Side-chain changes in a minibinder against a Clostridium Imm63 family immunity protein

The target is an Imm63 family immunity protein from Clostridium.

Target sequence: MKIYNIDEIYTEVISLLRMTKIFDLDEHTKIVSNTIYSTMHYDMNPYLVVENEYILRVNERGNIIIEYRTKDIDEALYWILSEISWNISCKVINGDNDWKIQNSNRKTLVEKLFKDICYKYYDWYKRDRNIFNFNNSDFYNS

Starting minibinder sequence: SLKKMVEELKEETKDDPELKKMYEYLEELYDSAEENKDYSDEMMNRIKRQADYIIDQIEKREQ

Modelled complex:
Amino acid sequence: MKIYNIDEIYTEVISLLRMTKIFDLDEHTKIVSNTIYSTMHYDMNPYLVVENEYILRVNERGNIIIEYRTKDIDEALYWILSEISWNISCKVINGDNDWKIQNSNRKTLVEKLFKDICYKYYDWYKRDRNIFNFNNSDFYNS
Amino acid sequence: SLKKMVEELKEETKDDPELKKMYEYLEELYDSAEENKDYSDEMMNRIKRQADYIIDQIEKREQ
């Protein structure tokens, strides 16, 4: 099974996001490149490492608290799209609303983004909609 | 506002030791941003992420 390199992942992510009504090539492409190519990983931010397989990670205070390894490109794309979509939602959802309302609106926006991309990722997002419910047993394991 | 959000989460997390630890990190991020005048998108997203994390954990415990 082919393991896509980071540039191929970037290209596929852009292609998928362009299927959505919310993605703006001029405004959001930097979010995509920063998320995929950054070597700096902040607490609770999902990131992707590509070696001979995809490594899905989250750190907390410098410690890896989630590490999931897969050869399934859909799991890798879903993982990194989740982070990118959240960052896009932070840019789109702003203003005077109460913080809990903003949180809810960001989740709704991300859910809509995945629905535009594909049914599989949309179902996974509904399962996983906050990062605390992520663990190795919750990912698509066969 | 961020200040109002931080004050509200302080009250909502004070009685649960695990939530309180999560809030203390949010407070650390917020205080650092205020001290350094760092209102970059990067720093604001870190604060938003931690706040969203706390809100999700509160909601989980209410289930």

All structures and effects on binding described here are computed predictions, best read as informed guesses, and none has been measured.

The first candidate, Y25D+R49M, is expected to be a much weaker binder than the starting design, which serves as the template, the best design so far. Binder Y25, on helix 2, hydrogen bonds to target D43 and lies against target R61. Binder R49, on helix 3, forms a salt bridge with target E83, hydrogen bonds to target N45 and rests on target M44 and W86. The candidate has no reliable modelled position, but aspartate would plausibly repel D43, and methionine cannot replace arginine's polar bonds.

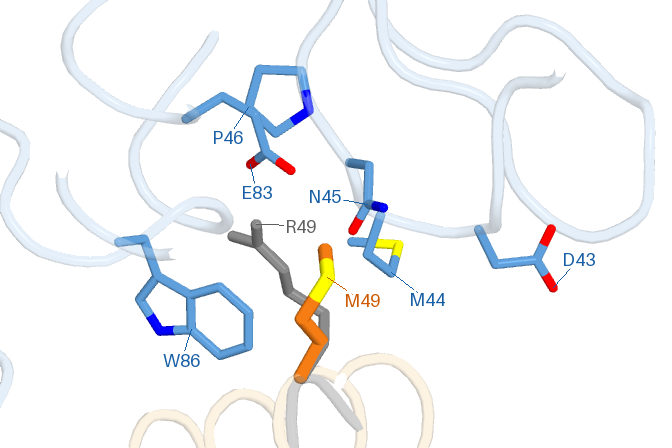
R49M overlaid on the template's pose, with the old side chain gray, the new one orange and target residues, including N45, E83 and W86, blue. Dashes in these pictures mark polar contacts in a single prediction; the text follows the consensus of the predictions, so the two can differ.

D56K, on helix 3, is predicted to be severely damaging. The binder's aspartate pairs with target K107 and touches target N130. No dependable complex emerges with lysine, probably because an attraction has become a repulsion between positive charges.

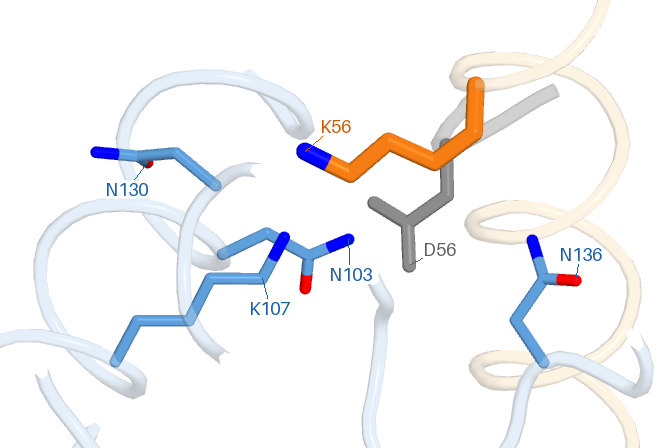
D56K with target N103, K107, N130 and N136.

For E42S+R49E, predicted affinity falls steeply. Binder E42, early in helix 3, lies against target Y42 and hydrogen bonds to it, and serine may be too short to do either. The candidate's placement is uncertain, and this pair cannot separate the serine's effect from the charge reversal at binder position 49.

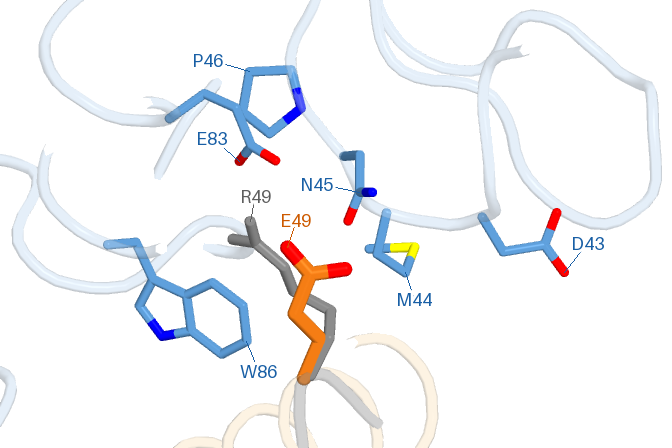
R49E overlaid on the template's pose, near target M44, N45, E83 and W86.

R49E alone also scores far below the template, so the reversal is sufficient for a large loss. The model finds no convincing way to seat this binder. A likely reason is that glutamate brings a negative charge toward target E83, the arginine's former partner.

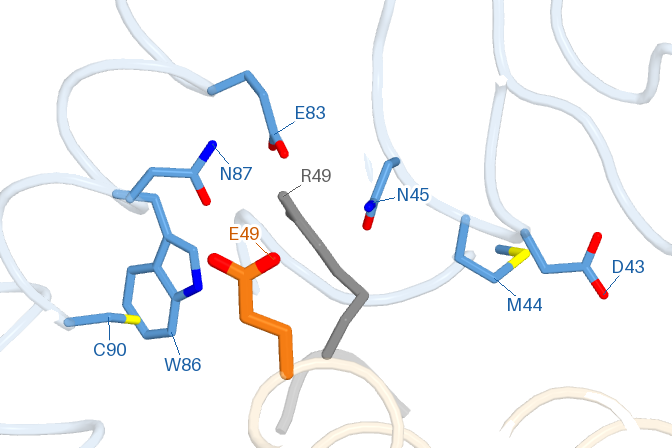
R49E among target N45, E83, W86 and N87.

The predicted effect of D52Q is negative. Binder D52, on helix 3, hydrogen bonds to target W86 and N103 and forms a salt bridge with target R106. Glutamine can still hydrogen bond, but it is longer and neutral, which may explain why the candidate lacks a well-defined bound position.

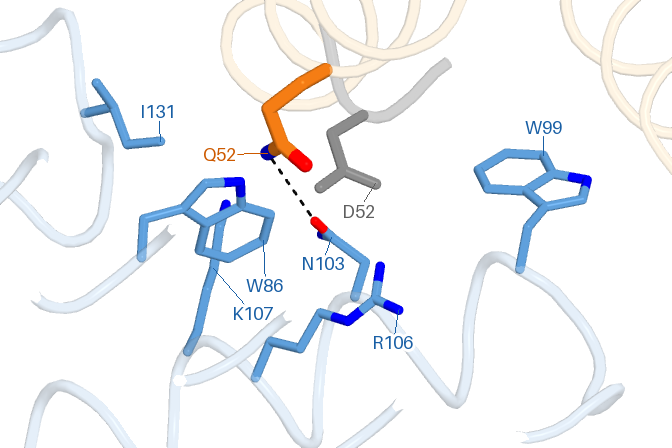
D52Q with target W86, W99, N103 and R106.

E12H+R49K+D52L+D56E is expected to be a far weaker binder, and its interface cannot be modelled with confidence. All four original residues form salt bridges, with target K100, E83, R106 and K107 respectively. Histidine and leucine give up the negative charge, while lysine and glutamate preserve charge but alter reach. The loss cannot be assigned to any one of them.

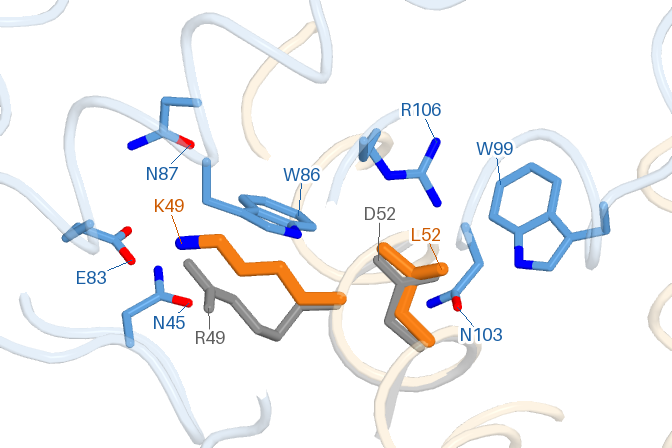
R49K and D52L overlaid on the template's pose, with target E83, W86, N103 and R106.

With E8L+Y25G+E42D+E59L, predicted affinity falls sharply, and no trustworthy arrangement is found. Replacing binder E8 removes a like charge near target D98, which might help in isolation. However, glycine deletes the ring that meets target D43 and R61, aspartate shortens the reach to target Y42, and leucine at binder position 59 cannot pair with target K107.

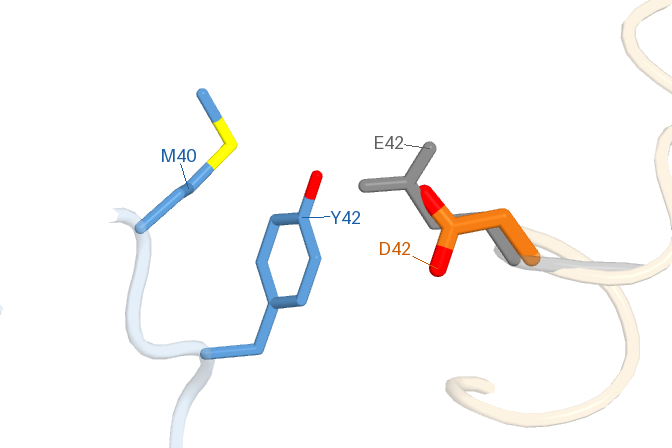
E42D overlaid on the template's pose, beside target M40 and Y42.

I55E is predicted to be highly damaging. Binder I55, on helix 3, sits against target W99 and N103. The candidate cannot be placed reliably, presumably because a charged group that prefers water is a poor substitute for a hydrophobic side chain covering tryptophan.

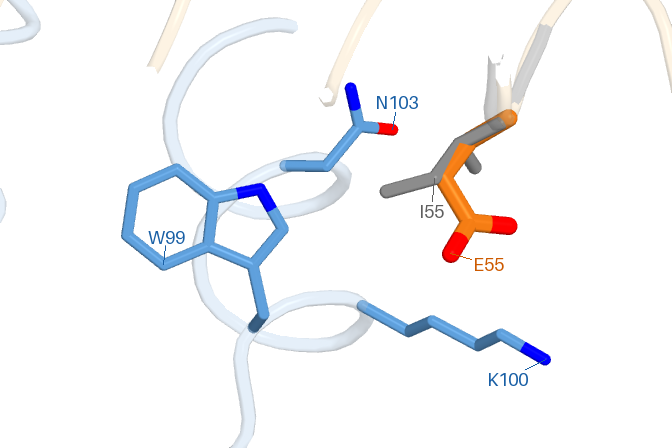
I55E overlaid on the template's pose, with target W99, K100 and N103.

M5L+K48I is predicted to be advantageous and becomes the template. On helix 1, binder L5 keeps methionine's contact with target W99. On helix 3, binder K48 lies against target W86 and W99, whereas I48 meets target W86 and C90. An uncharged, branched side chain may suit this nonpolar patch better, although neither change is tested alone. The binder also shifts, bringing helix 2 against target N135, N136 and S137 while giving up the salt bridge to target K100 and some packing against target Y42 and R61.

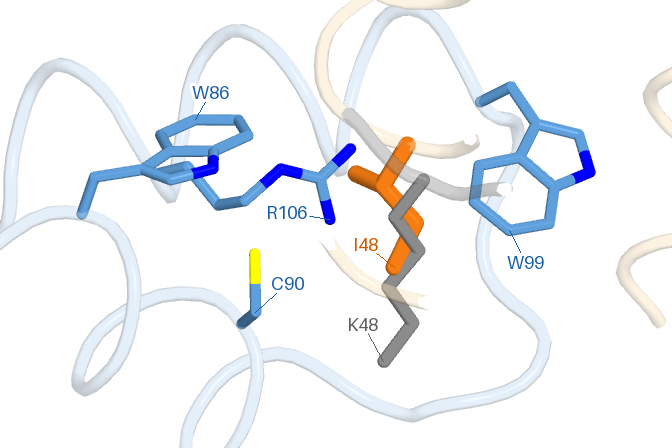
K48I with target W86, C90, W99 and R106.

K21F+Y25D+R46E+I55V scores below this new template. Binder F21 loses lysine's contact with target S137, and binder D25 trades tyrosine's contact with target N136 for a place near the like-charged target E60. As the binder shifts, its position 46 moves from grazing target D43 and N45 to resting on target M44. Binder V55 still reaches target W99 and K100, but no longer N103. Repulsion and thinner packing may both contribute.

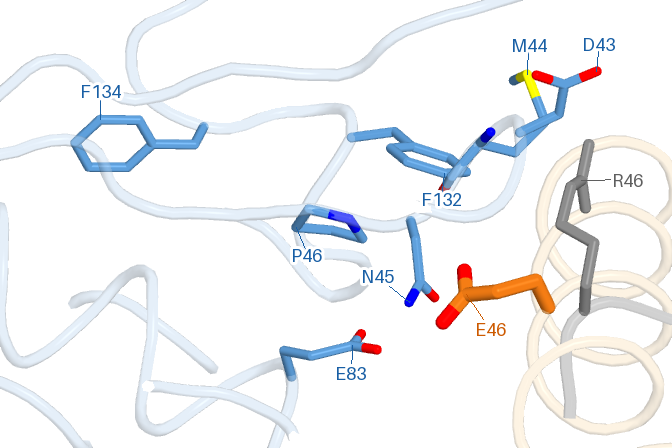
R46E with target D43, M44, N45 and E83.

For N45F+Q50L, both on helix 3, the predicted effect is strongly negative. Binder N45 hydrogen bonds to target N87 and touches target C90; phenylalanine gives up that bond and spreads over target P46, W86, N87 and C90. Binder position 50 makes only glancing contact before and after. The binder moves, its D41 gaining a salt bridge with target K91 while helix 2 leaves target N135 through S137. These mixed contacts do not readily explain so large a loss.

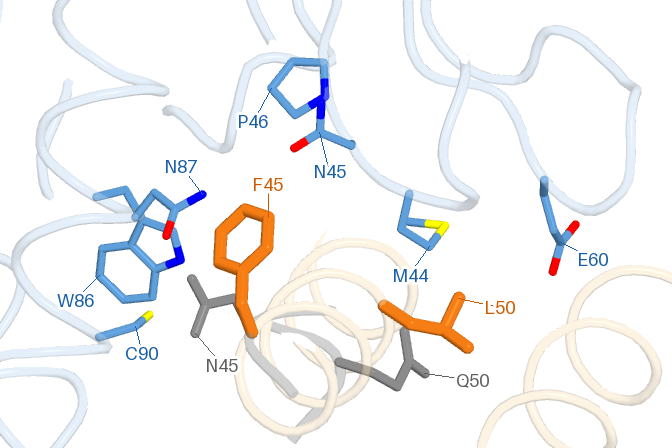
N45F and Q50L with target M44, P46, W86, N87 and C90.

E12Y+Y25Q+R49Y+D52N scores far below the template and yields no credible bound structure. In the template, binder E12 only brushes target K100, and binder Y25 leans on target N136. The likelier costs lie at binder positions 49 and 52, where neutral replacements cannot keep the salt bridges to target E83 and R106.

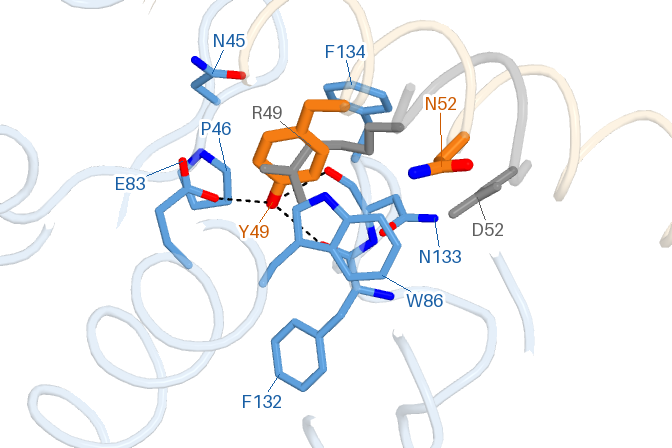
R49Y and D52N with target N45, E83, W86 and F132.

With K20S+D31N+N45F+R46S, predicted affinity rises greatly, and all four changes are carried forward. Binder positions 20 and 31, on helix 2, have no consistent target contact before or after. Binder F45 replaces asparagine's hydrogen bond with packing across target N87, C90 and K91. Where binder R46 only skims the surface, S46 hydrogen bonds to the backbone of target D43 and, through its own backbone, to target N45.

Elsewhere, binder Y25 returns to target D43 and R61, binder D41 meets target K91, and helix 2 releases target N135 through S137. The small serine may let helix 3 settle against the target loop. Since N45F also appears in a candidate predicted to be much weaker, its value may depend on the accompanying changes.

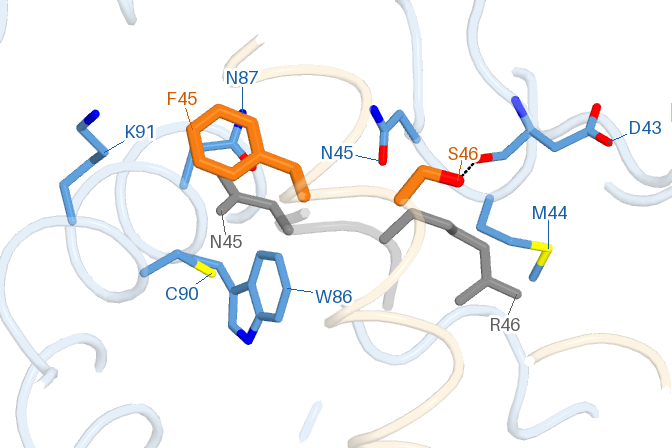
N45F and R46S with target D43, N45, N87, C90 and K91.

L2F+E12Q+R49Y+I58L is expected to be a much weaker binder than the updated template. Binder F2 gains contact with target W99, while binder positions 12 and 58 remain marginal at most. Binder Y49 fills much of arginine's site and hydrogen bonds to target E83, but lacks the positive charge and the bonds to target N45 and N87. Contacts with target N34, Y42 and K91 are also lost. Filling this site is apparently not enough, although the tyrosine is not tested alone.

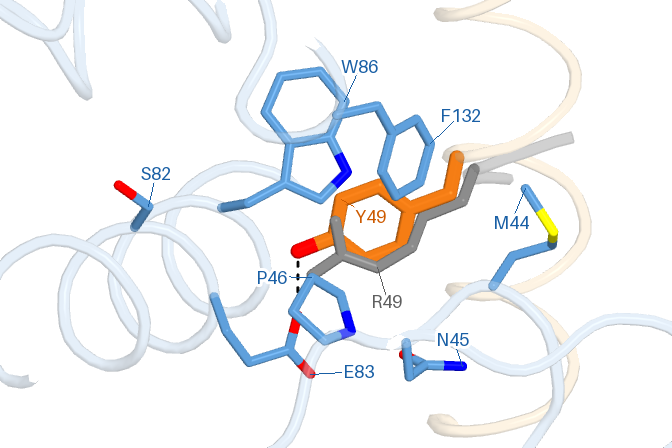
R49Y with target M44, N45, E83, W86 and F132.

The reversion S46R is predicted to be very damaging. Arginine lies against target Y42 and loses serine's hydrogen bonds to target D43 and N45. The binder shifts, and despite some new contacts, its Y25 and D38 lose their bonds to target D43 and Y42 respectively. This single change isolates the serine's importance in this template and suggests that a long side chain prevents a close fit to the loop.

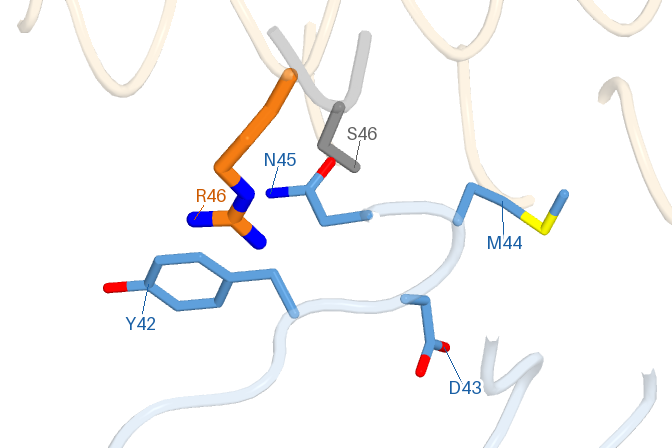
S46R with target Y42, D43, M44 and N45.

For L2A+S46H+R49W+D52L, predicted affinity falls a long way, and the binder's position is unresolved. Binder L2 has no persistent target contact in the template, so the other changes are the likelier causes. Histidine may crowd the loop around target D43, tryptophan is unlikely to reproduce arginine's bonds to target N45 and N87, and leucine offers no polar partner for target N103 or R106.

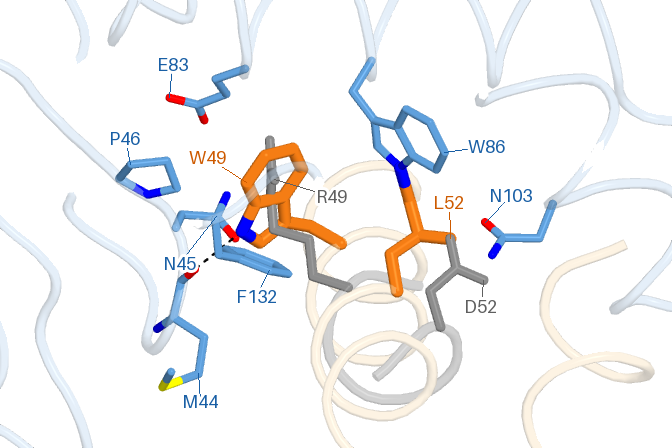
R49W and D52L with target N45, E83, W86 and N103.

A51G scores above the template and replaces it. Binder A51, on helix 3, has no lasting target contact in the template, and glycine only grazes target W99. The gains appear on helix 1, where binder L2 and V6 now meet W99 and binder L5 reaches target D98, while binder I48 on helix 3 loses target W86. Glycine usually destabilizes a helix, but removing the methyl group may give the tryptophan room to nestle between the binder's helices.

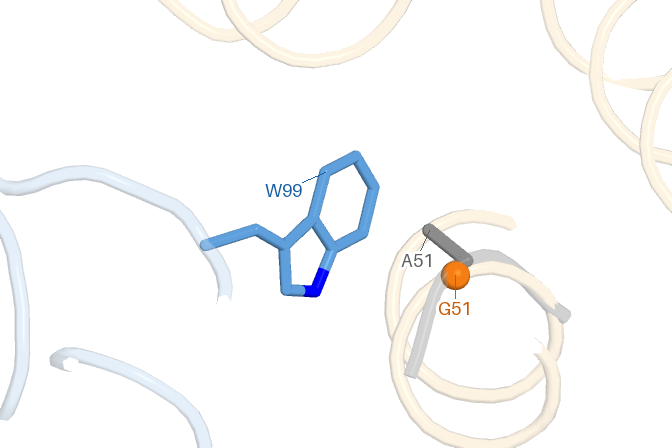
A51G beside target W99.

The predicted effect of R49T is negative. Binder R49 lies against target M44, N45, P46, W86 and F132 and hydrogen bonds to target N87 and the backbone of target E83. Threonine retains only F132, and binder Y25 loses its hold on target D43, M44 and E60. New contacts with target W86, D96 and R106 seemingly cannot compensate for a side chain too short to span the site.

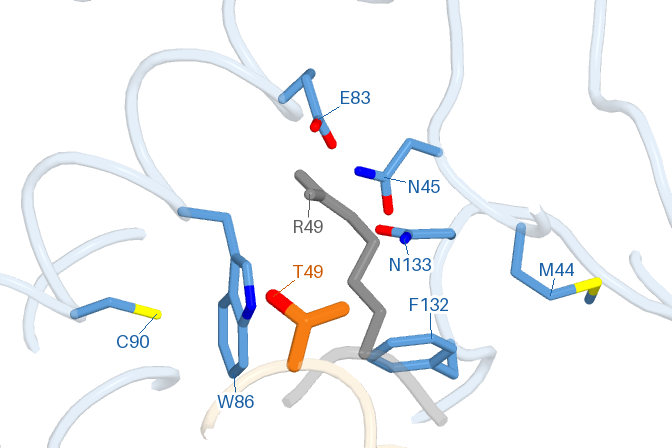
R49T with target M44, N45, E83, W86 and F132.

The best design overall carries M5L+K20S+D31N+N45F+R46S+K48I+A51G. It is expected to be a far stronger binder than the starting design, and its interface is modelled with confidence.

Final sequence: SLKKLVEELKEETKDDPELSKMYEYLEELYNSAEENKDYSDEMMFSIIRQGDYIIDQIEKREQ

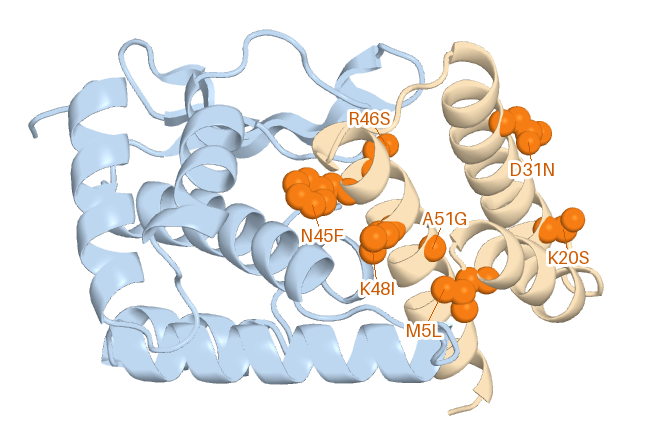
The whole final complex, with the target pale blue, the binder pale orange and side chains that differ from the start as orange spheres.

The predictions favor an interface carried by binder helix 3, with each side chain matched to its local patch. Position 49 calls for arginine, whose length, charge and hydrogen bonding suit the site around target N45, E83, W86 and N87; every candidate replacing it scores lower. Aspartates at binder positions 52 and 56 complement target R106 and K107, and a small polar serine at position 46 fits the target loop from D43 to N45.

Hydrophobic packing is favored around target W99, supplied by binder I55 together with L2, L5, V6, L9 and L26, with G51 apparently making room. Binder F45 and I48 near target C90, and binder Y25 against target D43 and R61, also belong to the favored interface, although they are changed only in combinations. The predictions argue against placing acids near target E83 or W99, placing a positive charge opposite target K107, neutralizing binder D52, shortening binder R49 or returning bulk to binder position 46.